Researcher: An arginine on one helix marks the site on this target, an XRE family transcriptional regulator from Microbacteriaceae. The binder is a nanobody, numbered sequentially rather than by an antibody scheme.

Target: MTITTAEQWTQYCRMLGENLSTARAARGLSQEQVARAAGLATFTYQKLEKGESNPGSPANPRLHTLVSLALVLNLELATMLPSAALAKA

Starting binder: QLQLQESGPGLVKPSETLSLTCTVSGGSVDEDGYLFGWIRQPPGKGLEWIGHIIGAVITNYNPSLENRVTISVDTSKNQFSLKLSSVTAADTAVYYCARSSLFEGLFGYFDYRGQGTLVTVSS

This is the structural model for those sequences.
Amino acid sequence: MTITTAEQWTQYCRMLGENLSTARAARGLSQEQVARAAGLATFTYQKLEKGESNPGSPANPRLHTLVSLALVLNLELATMLPSAALAKA
Amino acid sequence: QLQLQESGPGLVKPSETLSLTCTVSGGSVDEDGYLFGWIRQPPGKGLEWIGHIIGAVITNYNPSLENRVTISVDTSKNQFSLKLSSVTAADTAVYYCARSSLFEGLFGYFDYRGQGTLVTVSS
């Protein structure tokens, strides 16, 4: 499996957004609370939970952003990232 | 310019609650992208992270203490507080309040720390 196709990347980003949304909801936090804590605009974080950077465009968050979110949500980064891609690396 | 100052009793009886307040000046306790936390150093030992609060809302605690610890914020006074319940002599330590940027806190770096206050747990 390759992550280089646009559809496969889009699916990966959607799964990441689902993981973020699930972890946030489990803590009882709003999207605004998580975004502010991670130093992100609320709109930017909302798109990330949808797997997007712009409508129709898949997200590509920086590593710094991913680490900040993991710290805010008190998660191991490996748990936050979709596991199928990491298991093959 | 940012300053952090611990306050609270220096002597606490066993089984009671240790309560400390950190007053923040020259900055805001609810500032986005920063965490405010408590660390302690027992006599002759290294620093131990107690917990922190992010954006005045999101708390994370050291798992070894989480059943006994509460960190809270009073934005109107620009303060955050530590409560540690059911103390024993093992909780005797110098307690520091501190601030870090979110990312730097991952590496144990605090860009501002109070002078520390000794809390002794004794009869």
């Amino acid at each position: 499996m390759t992550i280089t196709t646009a559809e496969q990347w889009t699916q990966y980003c959607r799964m990441l957004g689902e993981n973020l949304s699930t972890a946030r909801a489990a803590r009882g936090l709003s999207q605004e609370q998580v975004a502010r804590a991670a130093g992100l605009a609320t709109f930017t974080y909302q798109k990330l939970e949808k797997g997007e950077s712009n409508p129709g465009s898949p997200a590509n968050p920086r590593l710094h952003t991913l680490v900040s979110l993991a710290l805010v949500l008190n998660l191991e980064l490996a748990t936050m990232l979709p596991s199928a891609a990491l298991a093959k690396a | 310019q940012l300053q952090l100052q611990e306050s609270g009793p220096g002597l606490v009886k066993p089984s009671e609650t240790l309560s400390l307040t950190c007053t923040v000046s020259g900055g805001s306790v609810d500032e986005d992208g920063y965490l405010f936390g408590w660390i302690r150093q027992p006599p002759g030992k290294g620093l131990e992270w107690i917990g922190h609060i992010i954006g005045a809302v999101i708390t994370n605690y050291n798992p070894s203490l989480e059943n006994r610890v509460t960190i809270s914020v009073d934005t109107s006074k620009n303060q955050f507080s530590l409560k540690l319940s059911s103390v024993t002599a093992a909780d005797t330590a110098v307690y520091y309040c501190a601030r870090s940027s979110l990312f730097e806190g991952l590496f144990g770096y605090f860009d501002y720390r109070g002078q520390g206050t000794l809390v002794t747990v004794s009869s």

How do they meet?

Modeller: All structures and binding outcomes here are computed, not measured. That arginine, target R36, forms a salt bridge with binder D32 in CDR1. CDR2 touches target R27, L29, Q33, A37, L71, V72 and N74, while CDR3 covers A38 and a helix face spanning H64 to V72.

Researcher: What does F to N at position 103 of the binder do?

Modeller: F103 rests against target H64 and V67. Predicted binding is essentially unchanged, so the start remains our baseline. N103 makes a backbone hydrogen bond to H64 and nearby contacts shift, suggesting the ring is dispensable.

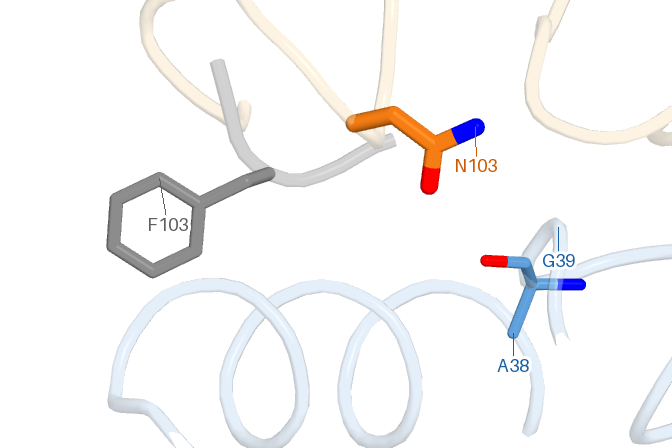
F to N at position 103, with the old binder overlaid on the new pose: old side chain gray, new orange, target A38 and G39 blue. The close-ups each come from a single predicted structure, whose polar contacts are dashed; the text counts only contacts that most of the models share.

Researcher: And G to F at position 105?

Modeller: This CDR3 glycine has no steady target contact. Predicted binding improves, and the edit joins the baseline. F105 only grazes target L71, so contacts explain little; replacing glycine may steady the loop.

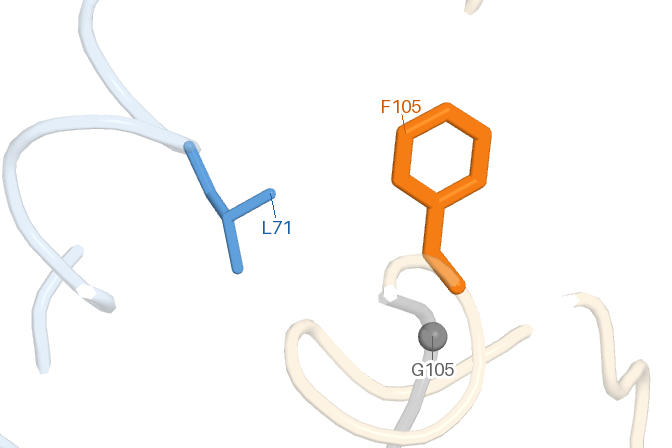
G to F at position 105, beside target L71.

Researcher: I to V at position 58, with Y to L at position 109?

Modeller: I58 touches target L29; Y109 has no stable partner. The pair reduces predicted binding and is dropped. V58 adds target A37 and V72 while L109 adds nothing, leaving the loss unexplained.

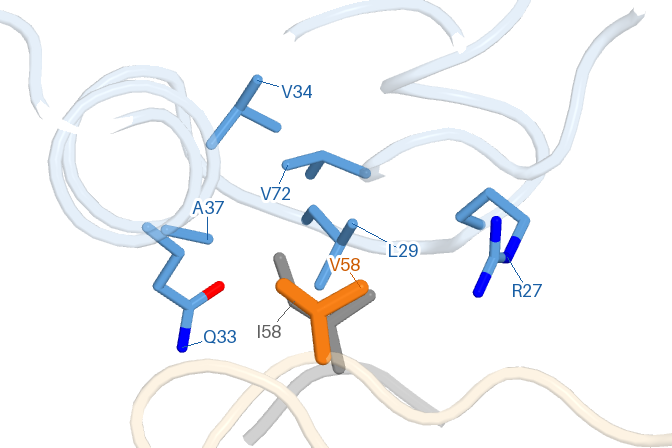
I to V at position 58, near target L29, A37 and V72.

Researcher: G to A at position 55, V to I at position 57, and F to L at position 103?

Modeller: In the baseline, G55 lacks steady contact, V57 meets target Q33, and F103 meets target H64, V67 and S68. Predicted binding holds level, so none is kept. A55 reaches target A37 and I57 adds R36, while L103 retains only H64.

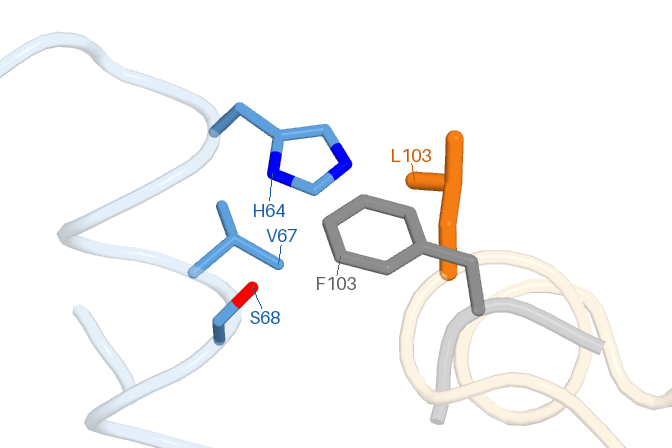
F to L at position 103, with target H64, V67 and S68.

Researcher: What about the same edits at 55 and 57, with N to Q at position 60?

Modeller: N60 hydrogen-bonds to target R27 and the backbone of L71 and V72, and touches N74. Predicted binding is improved, and all three carry forward. Q60 keeps only the backbone bonds, A55 brushes target R36 and A37, and binder G33 gains a backbone bond with R36. Closer engagement of the arginine may help, though no edit earns sole credit.

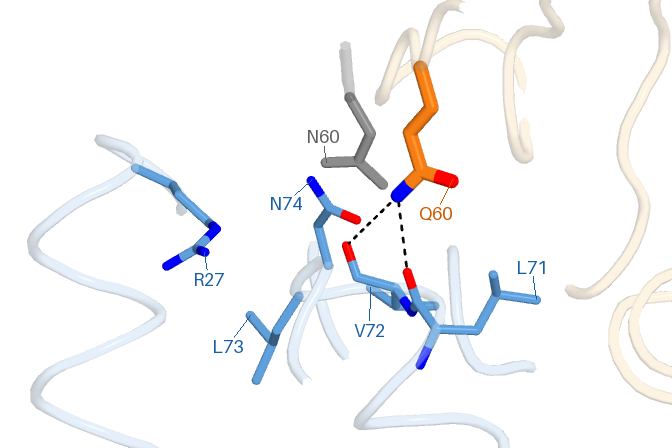
N to Q at position 60, among target R27, L71, V72 and N74.

Researcher: A to G at position 55, alone?

Modeller: A55 lightly touches target R36 and A37. Predicted binding falls sharply, so alanine stays. Glycine makes no steady contact, and binder I57 loses R36. The methyl group probably matters by restraining CDR2 as well as filling space.

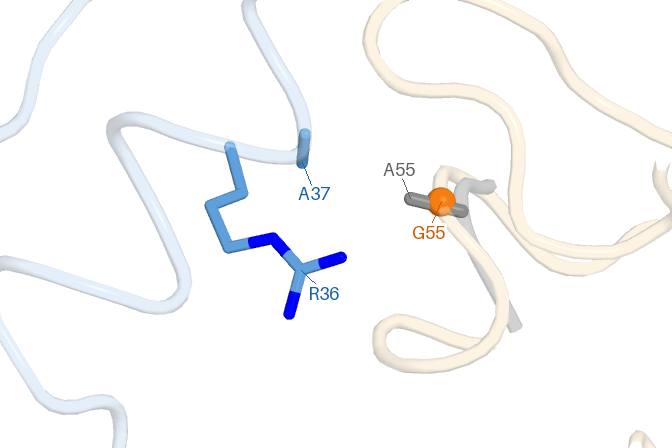
A to G at position 55, beside target R36 and A37.

Researcher: L to F at position 102, with F to Y at position 103?

Modeller: L102 sits among target A38, S68, L71 and V72; F103 touches H64. Predicted binding is greatly reduced, and the baseline stands. F102 adds target A37, but Y103 disengages and binder L106 loses target L71. Extra bulk or the new hydroxyl may unseat CDR3.

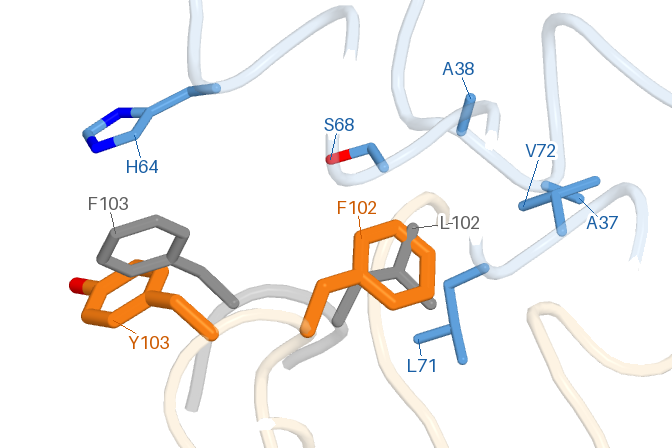
L to F at position 102 and F to Y at position 103, with target A38, H64 and L71.

Researcher: A to G at position 55, I to V at position 58, and Q to N at position 60?

Modeller: A55 skims target R36 and A37, I58 meets L29 and A37, and Q60 bonds to the L71 and V72 backbone. This design is set aside with much reduced predicted binding. N60 regains target R27 and V58 adds V72, but binder G55 and G33 lose R36. Given its effect alone, the glycine could account for this.

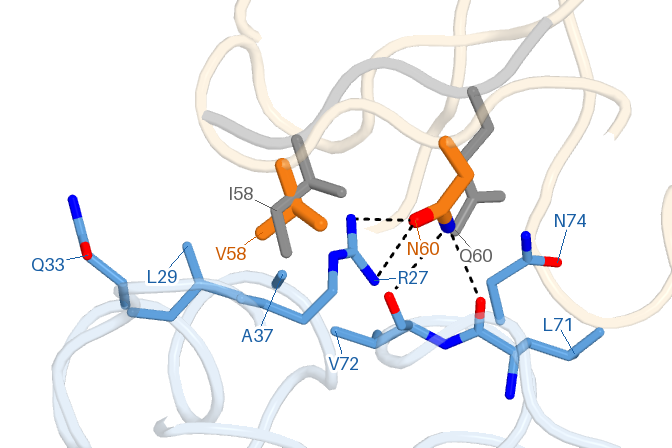
Q to N at position 60 and I to V at position 58, with target R27, L29 and V72.

Researcher: A to I at position 55, with F to L at position 103?

Modeller: A55 has its light contact with target R36 and A37, and F103 leans on H64. Together the edits improve predicted binding, giving a new baseline. I55 nestles against target Q33, R36 and A37, binder D30 gains a backbone bond to R36, and L103 keeps H64. Fuller packing on the helix is the likely reason, although neither edit is isolated.

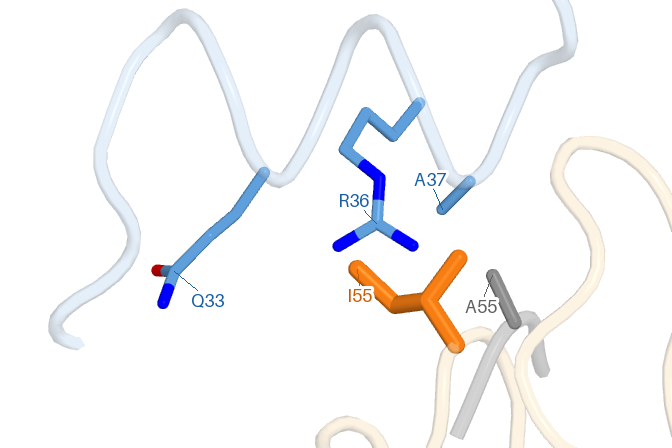
A to I at position 55, with target Q33, R36 and A37.

Researcher: D to Q at position 30, G to T at position 33, and I to W at position 55?

Modeller: Binder D30 and G33 make backbone bonds to target R36, which I55 also touches alongside Q33 and A37. Predicted binding drops steeply; nothing is kept. Q30 loses contact, T33 bonds to target A37 instead, and W55 misses Q33. The fit around the arginine seems disturbed.

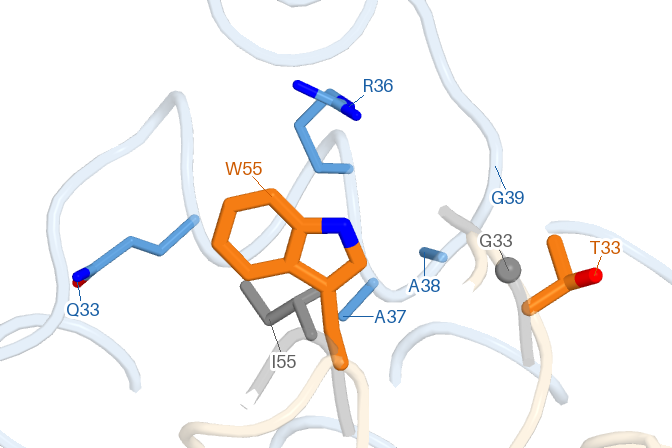
I to W at position 55 and G to T at position 33, near target Q33, R36 and A37.

Researcher: D to R at position 32, G to F at position 33, and I to Q at position 55?

Modeller: All three baseline residues engage target R36. Predicted binding is far lower, so they stay. The edited binder cannot be placed reliably, leaving its contacts unknown. Repulsion between the arginines is one possible cause.

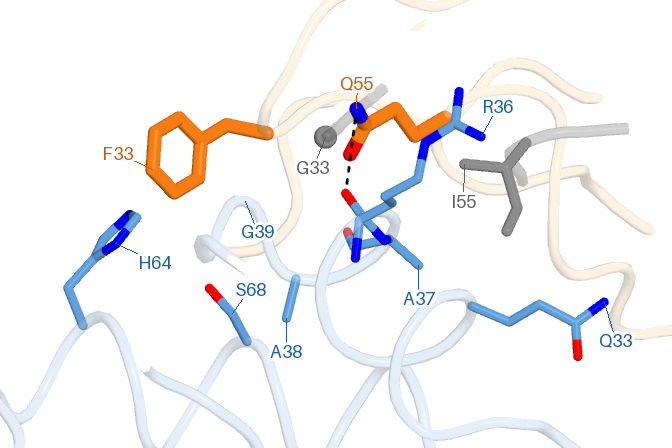
I to Q at position 55 and G to F at position 33, with target Q33, R36 and A37.

Researcher: D to Y at position 32, G to S at position 33, and Q to N at position 60?

Modeller: D32 and G33 hold target R36; Q60 holds the L71 and V72 backbone. A large reduction in predicted binding leaves the baseline in place. Y32 hydrogen-bonds to R36, S33 switches to target G39, and N60 gains R27 but loses V72. Losing the salt bridge and backbone bonds at R36 plausibly contributes.

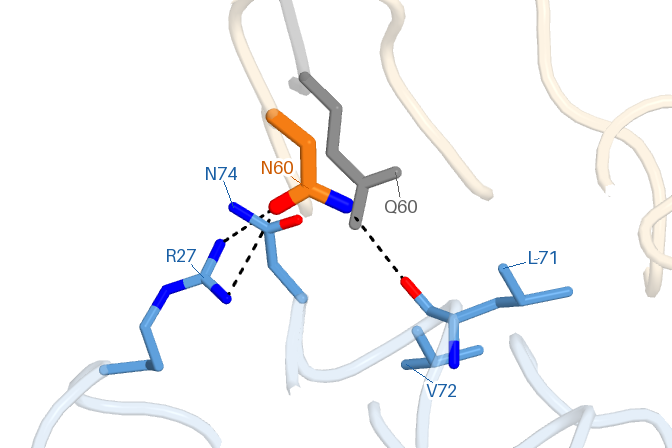
Q to N at position 60, near target R27, L71, V72 and N74.

Researcher: L to V at position 103?

Modeller: L103 lies against target H64. Predicted binding is about the same, and leucine remains. Valine also reaches H64, consistent with a tolerant position.

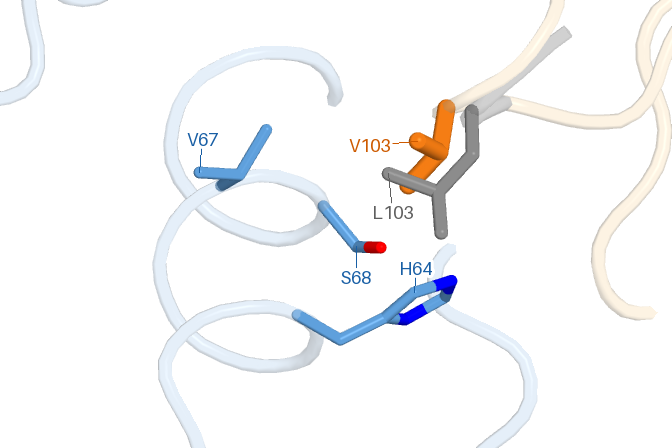
L to V at position 103, beside target H64, V67 and S68.

Researcher: I to L at position 58, with L to V at position 102?

Modeller: I58 contacts target L29, and L102 contacts A38, S68 and L71. Predicted binding is reduced, so neither edit carries forward. L58 keeps L29, but V102 loses A38 and binder Q60 loses its bond to target V72. Valine may be too short, or the altered branching at 58 may shift CDR2.

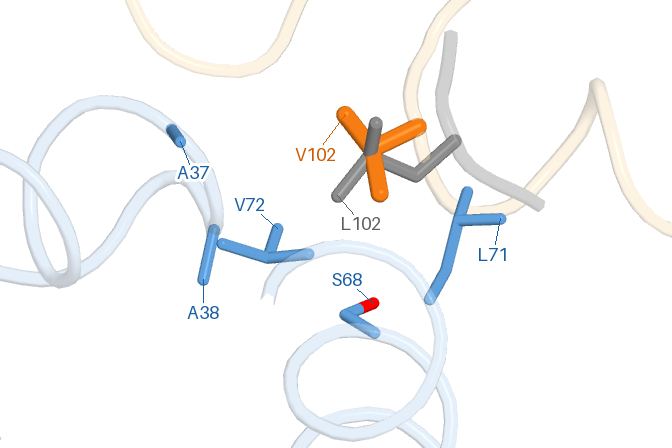
L to V at position 102, among target A38, S68 and L71.

Researcher: D to Q at position 32?

Modeller: D32 pairs with the positive charge of target R36. The edit reduces predicted binding and is discarded. Q32 still touches R36, but the salt bridge and binder D30's backbone bond vanish, suggesting the charge matters.

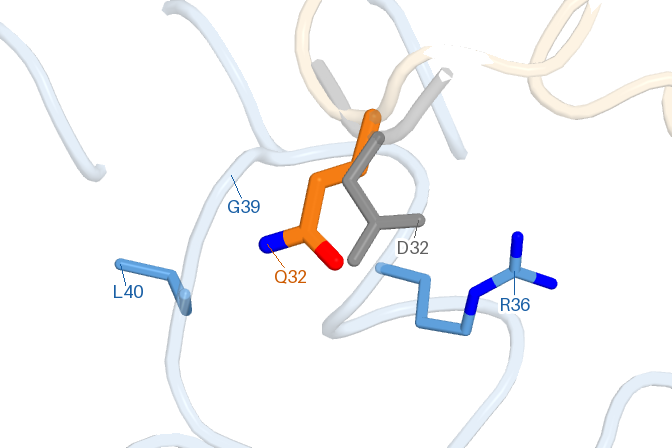
D to Q at position 32, with target R36, G39 and L40.

Researcher: Q to N at position 60, by itself?

Modeller: Q60 bonds to the backbone of target L71 and V72. Predicted binding declines, so glutamine stays. N60 keeps both bonds and adds target R27 and N74, so the contacts do not explain it. Perhaps the longer glutamine lets the binder sit more comfortably.

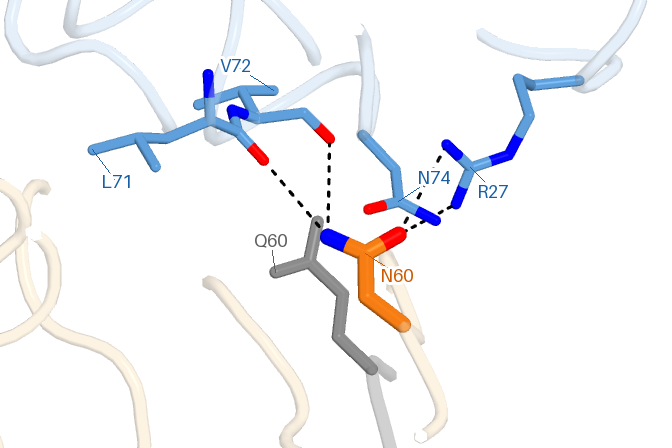
Q to N at position 60, with target R27, L71, V72 and N74.

Researcher: L to V at position 106?

Modeller: L106 touches target L71. With predicted binding effectively unchanged, the baseline holds. V106 meets target V67 instead, apparently trading one hydrophobic contact for another.

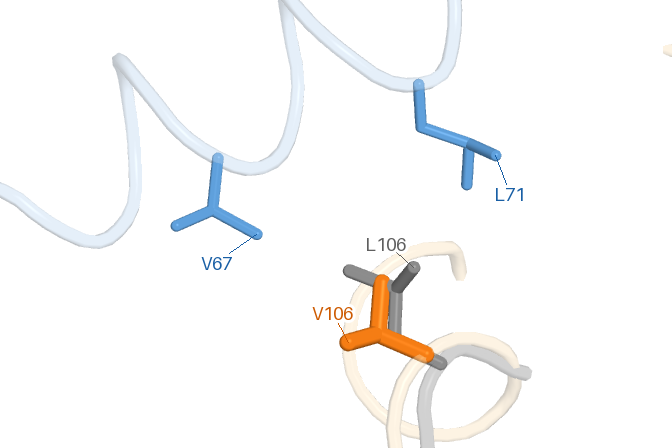
L to V at position 106, beside target V67 and L71.

Researcher: Which design is best overall, and what does this target want?

Modeller: The best carries I55, I57, Q60, L103 and F105, with a confidently modelled interface and greatly improved predicted binding over the start.

Final binder: QLQLQESGPGLVKPSETLSLTCTVSGGSVDEDGYLFGWIRQPPGKGLEWIGHIIIAIITQYNPSLENRVTISVDTSKNQFSLKLSSVTAADTAVYYCARSSLLEFLFGYFDYRGQGTLVTVSS

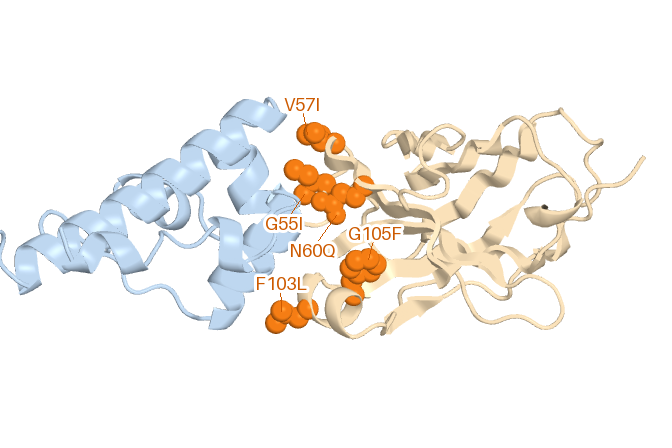
The final complex, target pale blue and binder pale orange, with side chains that differ from the start as orange spheres.

The predictions favor surrounding target R36 with an acidic side chain at binder position 32, backbone bonds from 30 and 33, and an aliphatic side chain at 55, isoleucine in the best design. They prefer glutamine to asparagine at 60, facing the target L71 and V72 backbone. Binder I54, I57, I58 and L102 supply hydrophobic packing, and phenylalanine beats glycine at 105. Position 103 tolerates several side chains, and 106 accepts valine.

They disfavor glycine at 55 and losing the charge at 32. Replacing G33, I58 or L102, or putting tryptophan or glutamine at 55, also looks risky, though that evidence comes only from combined edits.